The nanobody covered a largely helical surface of an excisionase family DNA binding protein from Actinomycetes. There, leucines and a tyrosine from separate stretches of the target came together, bordered by polar residues and the C-terminal tail.

Target sequence: MSAPSITRTDEQSHTLLTVEQAARRLSLGRTTMFQLIKTGAVVSVRIGRARRVPVEALDAYVEELTGKHAA

Starting nanobody sequence: EVQLVESGGGLVQPGGSLTLSCAASGFTFSDYFMAWYRQAPGKKRELVAGILPDGMAVYMDSVKGRFTISRDNAKNSVYLQMNSLRAEDTAVYYCAAANIYTRPRRGNYDYWGQGTLVTVSS

Predicted starting complex, target first:
């Protein structure tokens, strides 16, 4: 996967979640969240050796599924 | 062969209730985000509700508190319980499916049903 690790806009909250926290936010299993990250469906970042998921990446994932466009 | 087959539409009075069903076949249901869209005459198709495989749901603002989306992964089915119906809810309702593991493309869904008509009228 060579997708960008993070997408954000200026002035956004930069809350970074663990993979487990990201899974709970979408009410998904942890294995499912890892697969979403692996396929690039959910964007993640690396902070040192840790992988983190921006809250914005989860919001973007849901917006793309539903077809909503941020103003 | 993939099929999404909606049922449960009909004529109902304001304040009434209907349950829509969508039976899916031909794909691994638990890999898919399922959604209900609606299109009223002369209007653009709009999202009503969607649900991830483990049950997280999203709703458009005008239906929150009145509509409930649910799914039964064992029966490959998704449901829309519609309560407190109003004339503005009159539309053709479509079931749609999008693979959760691919990068979403602005509501571009992999599969669509043929639709079921809901008419809310006195």

Residues were numbered sequentially along each chain, not by an antibody scheme. At the start, the binder's CDR1 lay against target Leu65 and Thr66, CDR2 met Leu26 to Leu28, and CDR3 reached from the helix bearing Thr32 and Leu36 to the one bearing Tyr61 and Leu65. All structures and outcomes came from computation, not from experiment. Each variant was compared with its parent, the best design up to that point.

## Variant 1: Y109I

The binder was modified through Y109I, and its predicted affinity held about steady. In CDR3, Tyr109 had formed a hydrogen bond to the backbone of target Leu65, which an isoleucine side chain cannot do. The variant could not be placed reliably, so contacts did not explain the tolerance. The parent was kept.

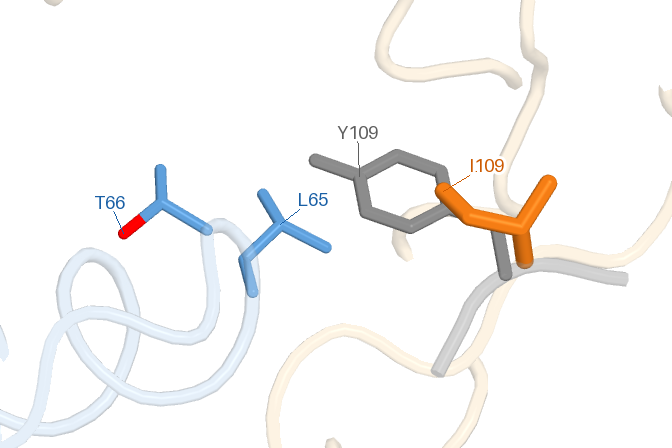
Y109I beside target Leu65 and Thr66, with the old side chain gray, the new one orange and target residues blue. These views use one predicted model apiece and draw its polar contacts as dashes; some don't hold up in repeat predictions, and the text doesn't count them.

## Variant 2: R103P

In the modelled complex, R103P was a strongly affinity-enhancing change. Arg103 of CDR3 had only grazed target Ala41, whereas proline rested against Ala41, Tyr61 and Glu64. Its compact ring probably suited this partly nonpolar patch and may have stiffened the loop. Binder Leu52 also gained contact with target Leu65, although binder Tyr37 and Tyr101 lost hydrogen bonds and Pro104 left target Tyr61. The edit was carried forward.

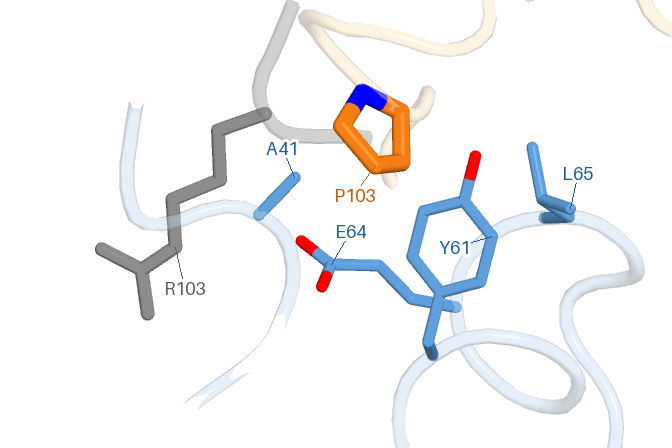
R103P with target Ala41, Tyr61, Glu64 and Leu65, the old binder superposed on the new pose.

## Variant 3: Y101H and P103K

The binder bearing Y101H and P103K was predicted to engage the target far less tightly than the parent. Tyr101 of CDR3 had lain across target Thr32, Gln35 and Leu36, and Pro103 against Ala41, Tyr61 and Glu64. No dependable pose emerged. A smaller, more polar ring and a flexible, charged lysine could each have disturbed this packing.

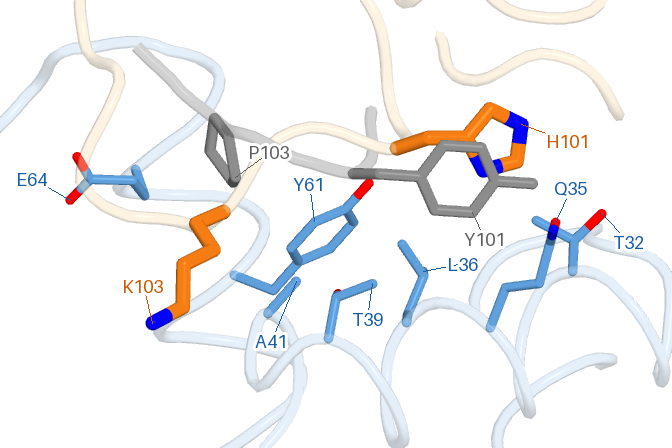
Y101H and P103K among target Thr32, Gln35, Leu36, Ala41, Tyr61 and Glu64.

## Variant 4: M56F

Against the parent, M56F was predicted to make the nanobody a better binder. Met56 of CDR2 had touched target Leu26 and Val62, while phenylalanine met Arg25 and Leu26. A flat, rigid ring plausibly covered the leucine and the arginine's aliphatic stem better than a flexible methionine could. This variant became the parent.

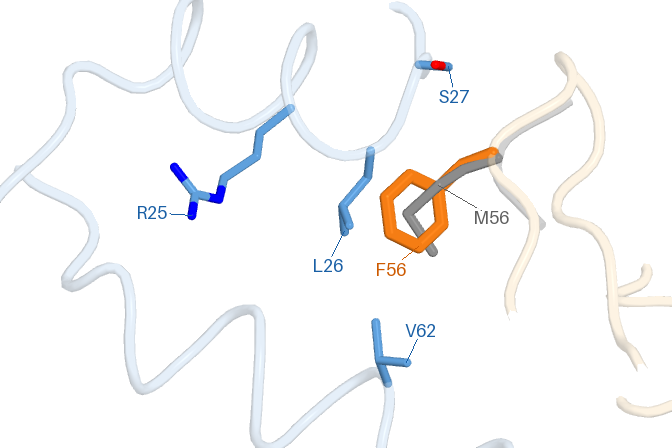
M56F near target Arg25, Leu26, Ser27 and Val62.

## Variant 5: Y101A

When the binder was modified through Y101A, its computed affinity fell. Alanine gave up the tyrosine's packing against target Thr32, Gln35 and Leu36, although its backbone formed a hydrogen bond to target Thr39. That bond apparently did not repay the loss of a broad ring lying along the helix, and Tyr101 was retained.

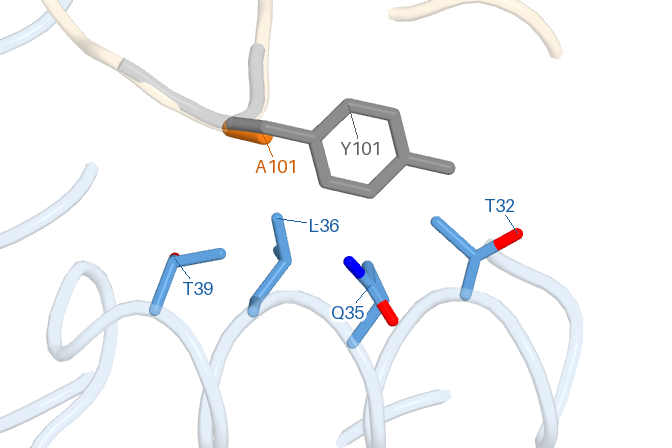
Y101A facing target Thr32, Gln35, Leu36 and Thr39.

## Variant 6: F33G

For the modelled complex, F33G was a sharply affinity-reducing change. Phe33 of CDR1 had pressed against target Leu65 and Thr66, and with glycine the binder's placement became uncertain. Removing the ring probably left the leucine less covered, and glycine may also have loosened the binder's backbone.

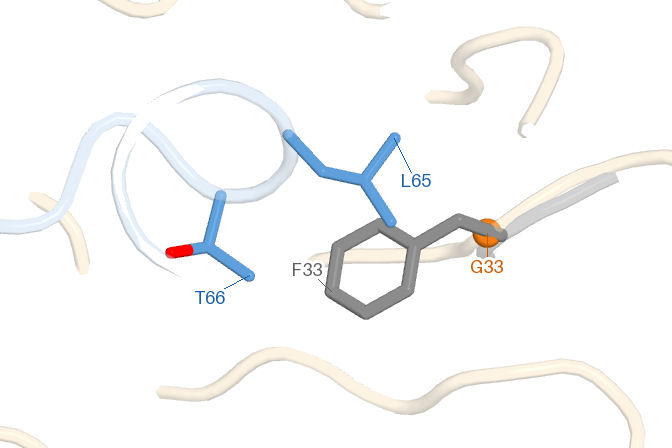
F33G opposite target Leu65 and Thr66.

## Variant 7: Y101I and R105E

With Y101I and R105E, the binder was expected to hold the target less tightly than the parent did. Ile101 kept contact with target Gln35 and Leu36 but exchanged Thr32 for Thr39. Position 105, also in CDR3, made no lasting contact as either arginine or glutamate. A branched side chain may have been an imperfect substitute for the ring, though the charge reversal could also have contributed.

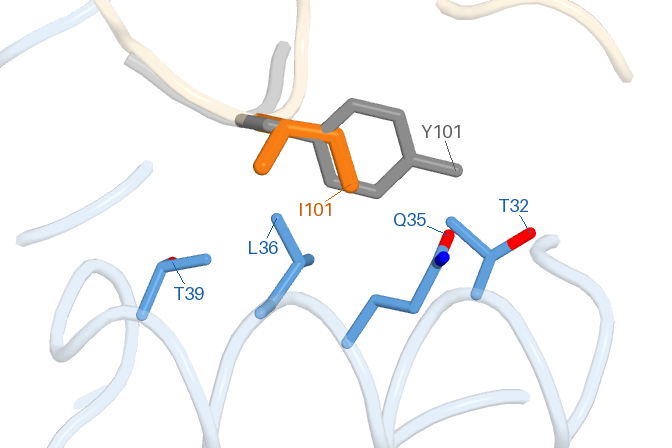
Y101I alongside target Thr32, Gln35, Leu36 and Thr39.

## Variant 8: L52N and Y101W

Relative to the parent, L52N and Y101W were predicted to leave a much poorer binder. Leu52 of CDR2 had bridged target Leu26 and Leu65, a nonpolar setting ill suited to asparagine's amide. Tryptophan might also have been too bulky for the tyrosine's place on target Thr32, Gln35 and Leu36. The complex was too uncertain to support either reading over the other.

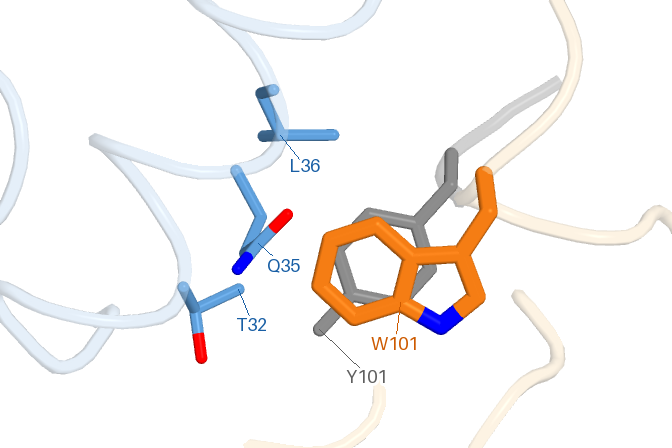
Y101W with target Thr32, Gln35 and Leu36.

## Variant 9: F56T and Y101Q

The binder was altered through F56T and Y101Q, and its predicted affinity fell steeply. Phe56 had covered target Arg25 and Leu26, and Tyr101 the helix around target Leu36. Both rings gave way to smaller, polar groups, which presumably buried less nonpolar surface, although no trustworthy pose was available to show this.

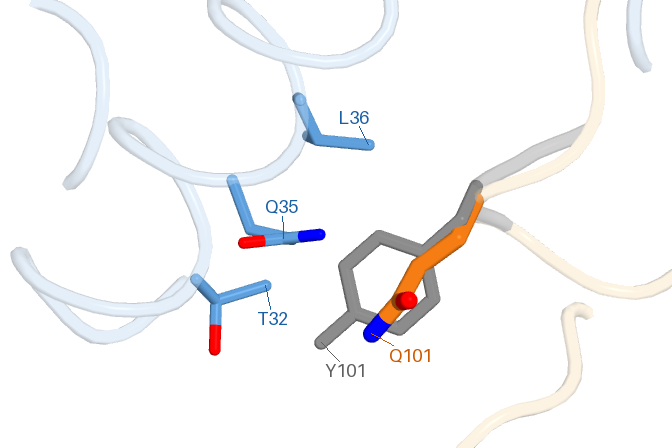
Y101Q near target Thr32, Gln35 and Leu36, with the variant superposed on the parent's pose.

## Variant 10: L52F and G107E

Together, L52F and G107E were computed to be a strongly affinity-reducing change. Leu52 had fitted against target Leu26 and Leu65, while Gly107 of CDR3 only brushed target Gly67. The variant had no well-defined placement. Phenylalanine may have crowded the leucines, or glutamate may have strained a loop shape that glycine allowed.

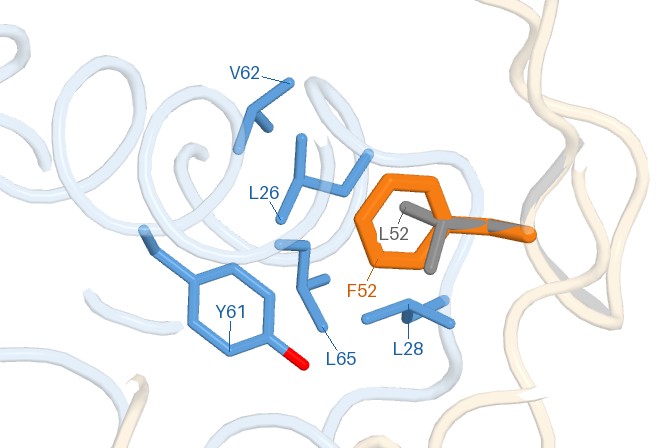
L52F among target Leu26, Leu28, Tyr61, Val62 and Leu65.

## Variant 11: I100V

The binder bearing I100V was predicted to engage the target much less tightly than the parent. Either residue at this CDR3 position made a backbone hydrogen bond to target Tyr61, though binder Phe56 lost its contact with target Arg25. Valine is just one carbon smaller, and the contacts did not account for so large an effect.

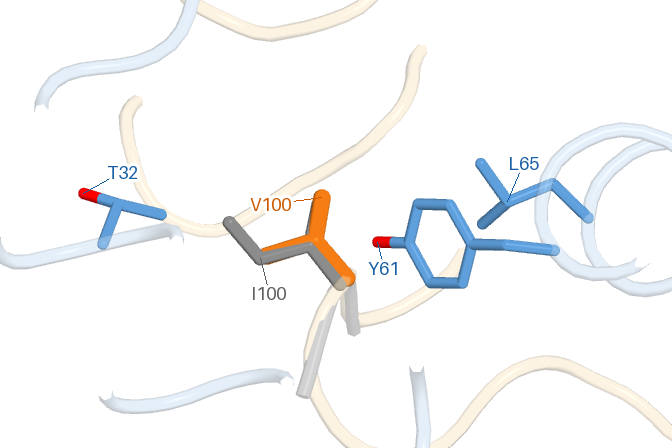
I100V beside target Thr32, Tyr61 and Leu65.

## Variant 12: F33M and P104E

Against the parent, F33M and P104E were predicted to yield a far poorer binder. Met33 did not maintain the ring's packing on target Leu65 and Thr66. In CDR3, Pro104 had lightly touched target Glu64, whereas Glu104 found no consistent partner. The binder shifted, and its Phe56 parted from target Arg25. Loss of the aromatic ring, a looser loop or repulsion between the glutamates could each have been responsible.

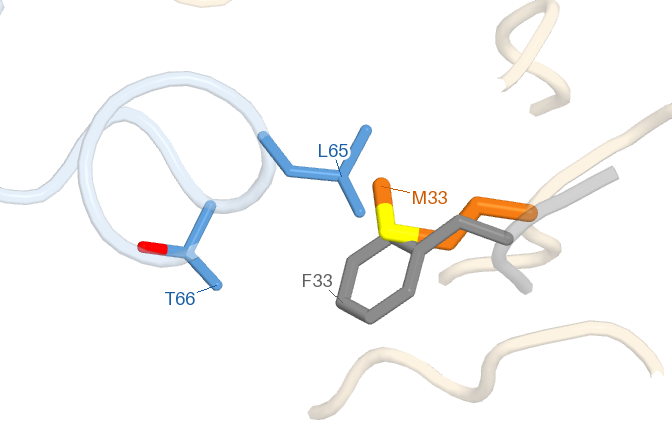
F33M next to target Leu65 and Thr66.

## Variant 13: P103L and Y109W

Modification through P103L and Y109W lowered the computed affinity greatly. Pro103 had sat against target Ala41 and Tyr61, and Tyr109 had both touched target Leu65 and bonded to its backbone. The new side chains could not be located with confidence. Leucine lacks proline's backbone constraint and tryptophan lacks tyrosine's hydroxyl, and the added bulk of either might have fitted badly.

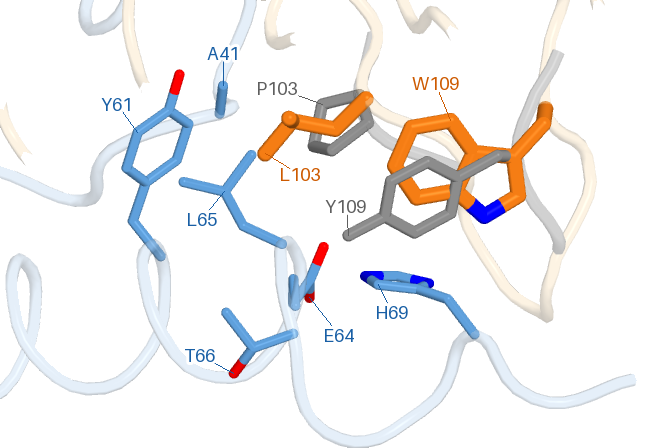
P103L and Y109W with target Ala41, Tyr61, Glu64, Leu65, Thr66 and His69.

## Variant 14: D54G and R105K

In the modelled complex, D54G with R105K was an affinity-enhancing change. Asp54 of CDR2 had leaned on target Ser27, while glycine only skimmed Ser27 and Leu28. Position 105 stayed positive and without a stable contact, and binder Phe56 lost target Arg25. New contacts therefore did not explain the gain. Glycine may have spared the cost of partly burying a carboxylate, but neither edit was tested alone. Both were carried forward.

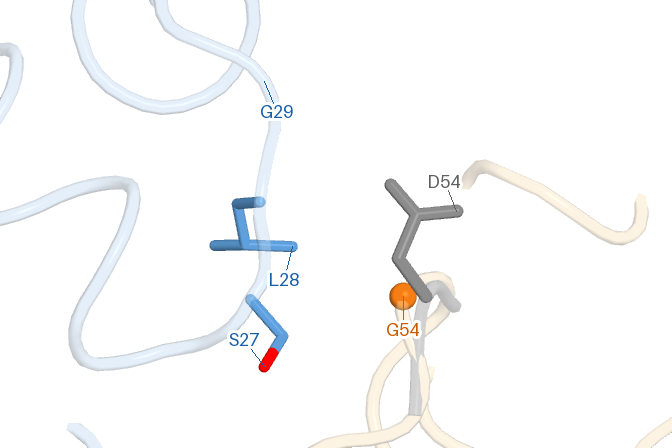
D54G beside target Ser27, Leu28 and Gly29.

## Variant 15: I100F and G107N

Carrying I100F and G107N, the binder was expected to engage the target less tightly than the parent. Phe100 preserved the backbone hydrogen bond to target Tyr61 and reached Thr32, while position 107 traded a glancing contact with target Gly67 for one with Thr66. Binder Leu52 moved from target Leu26 to Leu28. The larger side chains may thus have added contact at the expense of the neighbouring fit.

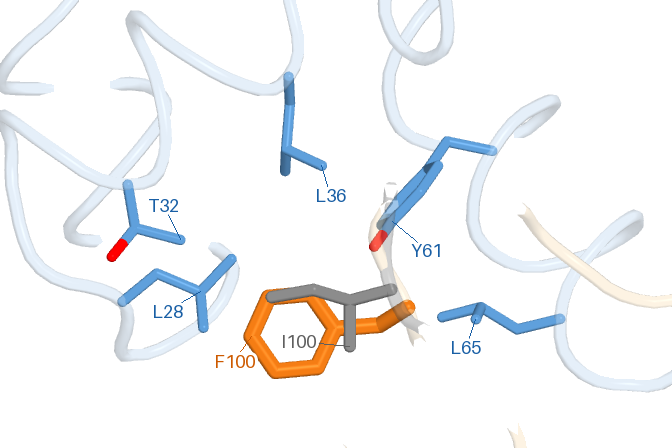
I100F among target Leu28, Thr32, Leu36, Tyr61 and Leu65.

## Variant 16: Y101G and Y109F

Compared with the parent, Y101G and Y109F were predicted to leave a much weaker binder. In place of the ring's packing on target Thr32, Gln35 and Leu36, Gly101 made only faint contact with Leu36, Thr39 and Ala41. Phe109, lacking the hydroxyl, lost the hydrogen bond to target Leu65 and scarcely met that residue. The earlier single edits suggested that position 101 mattered more, but this pair could not establish it.

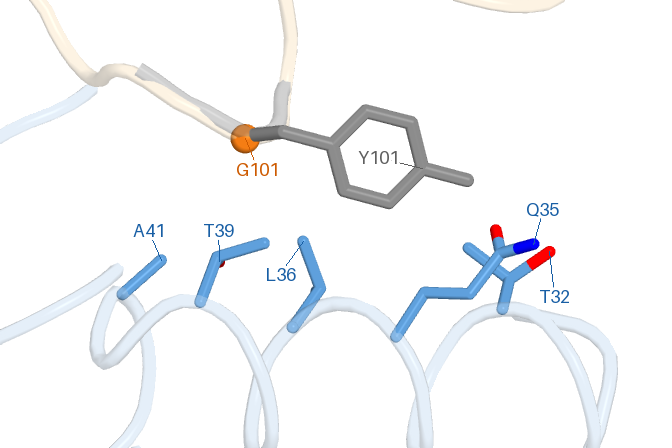
Y101G facing target Thr32, Gln35, Leu36, Thr39 and Ala41.

## The resulting design and the target's preferences

The best design was variant 14, which combined D54G, M56F, R103P and R105K and was predicted to bind far better than the starting nanobody.

Final sequence: EVQLVESGGGLVQPGGSLTLSCAASGFTFSDYFMAWYRQAPGKKRELVAGILPGGFAVYMDSVKGRFTISRDNAKNSVYLQMNSLRAEDTAVYYCAAANIYTPPKRGNYDYWGQGTLVTVSS

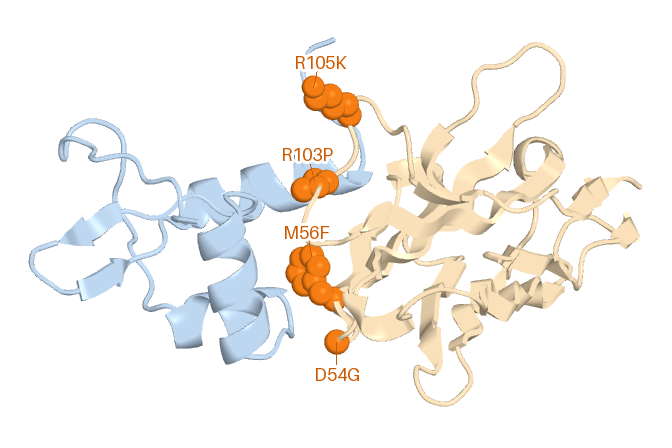
The final complex, with the target pale blue, the binder pale orange and the changes D54G, M56F, R103P and R105K as orange spheres.

The predictions favored closely fitted nonpolar cover over the target's leucines. In the confidently modelled final interface, binder Phe33 lay on target Leu65, Leu52 on Leu26 and Leu65, Pro53 on Leu28, and Phe56 on Leu26 and Val62. From CDR3, Tyr101 covered target Thr32, Gln35 and Leu36, Pro103 met Ala41, Tyr61 and Glu64, and Pro104 touched Leu65. Hydrogen bonds joined the backbone of binder Ile100 to target Tyr61, and binder Tyr109 to the backbone of target Leu65.

Single edits gave the firmest guidance, favoring aromatic rings at binder positions 33, 56 and 101, proline at 103, and isoleucine over valine at 100, while position 109 tolerated isoleucine. Paired edits more tentatively favored leucine at 52, glycine at 54 and 107, and proline at 104. The predictions weighed against stripping away the rings at 33 and 101 and, less certainly, against polar replacements at 52 or 56, new glutamates in CDR3, and extra bulk at 52, 100, 101 or 103.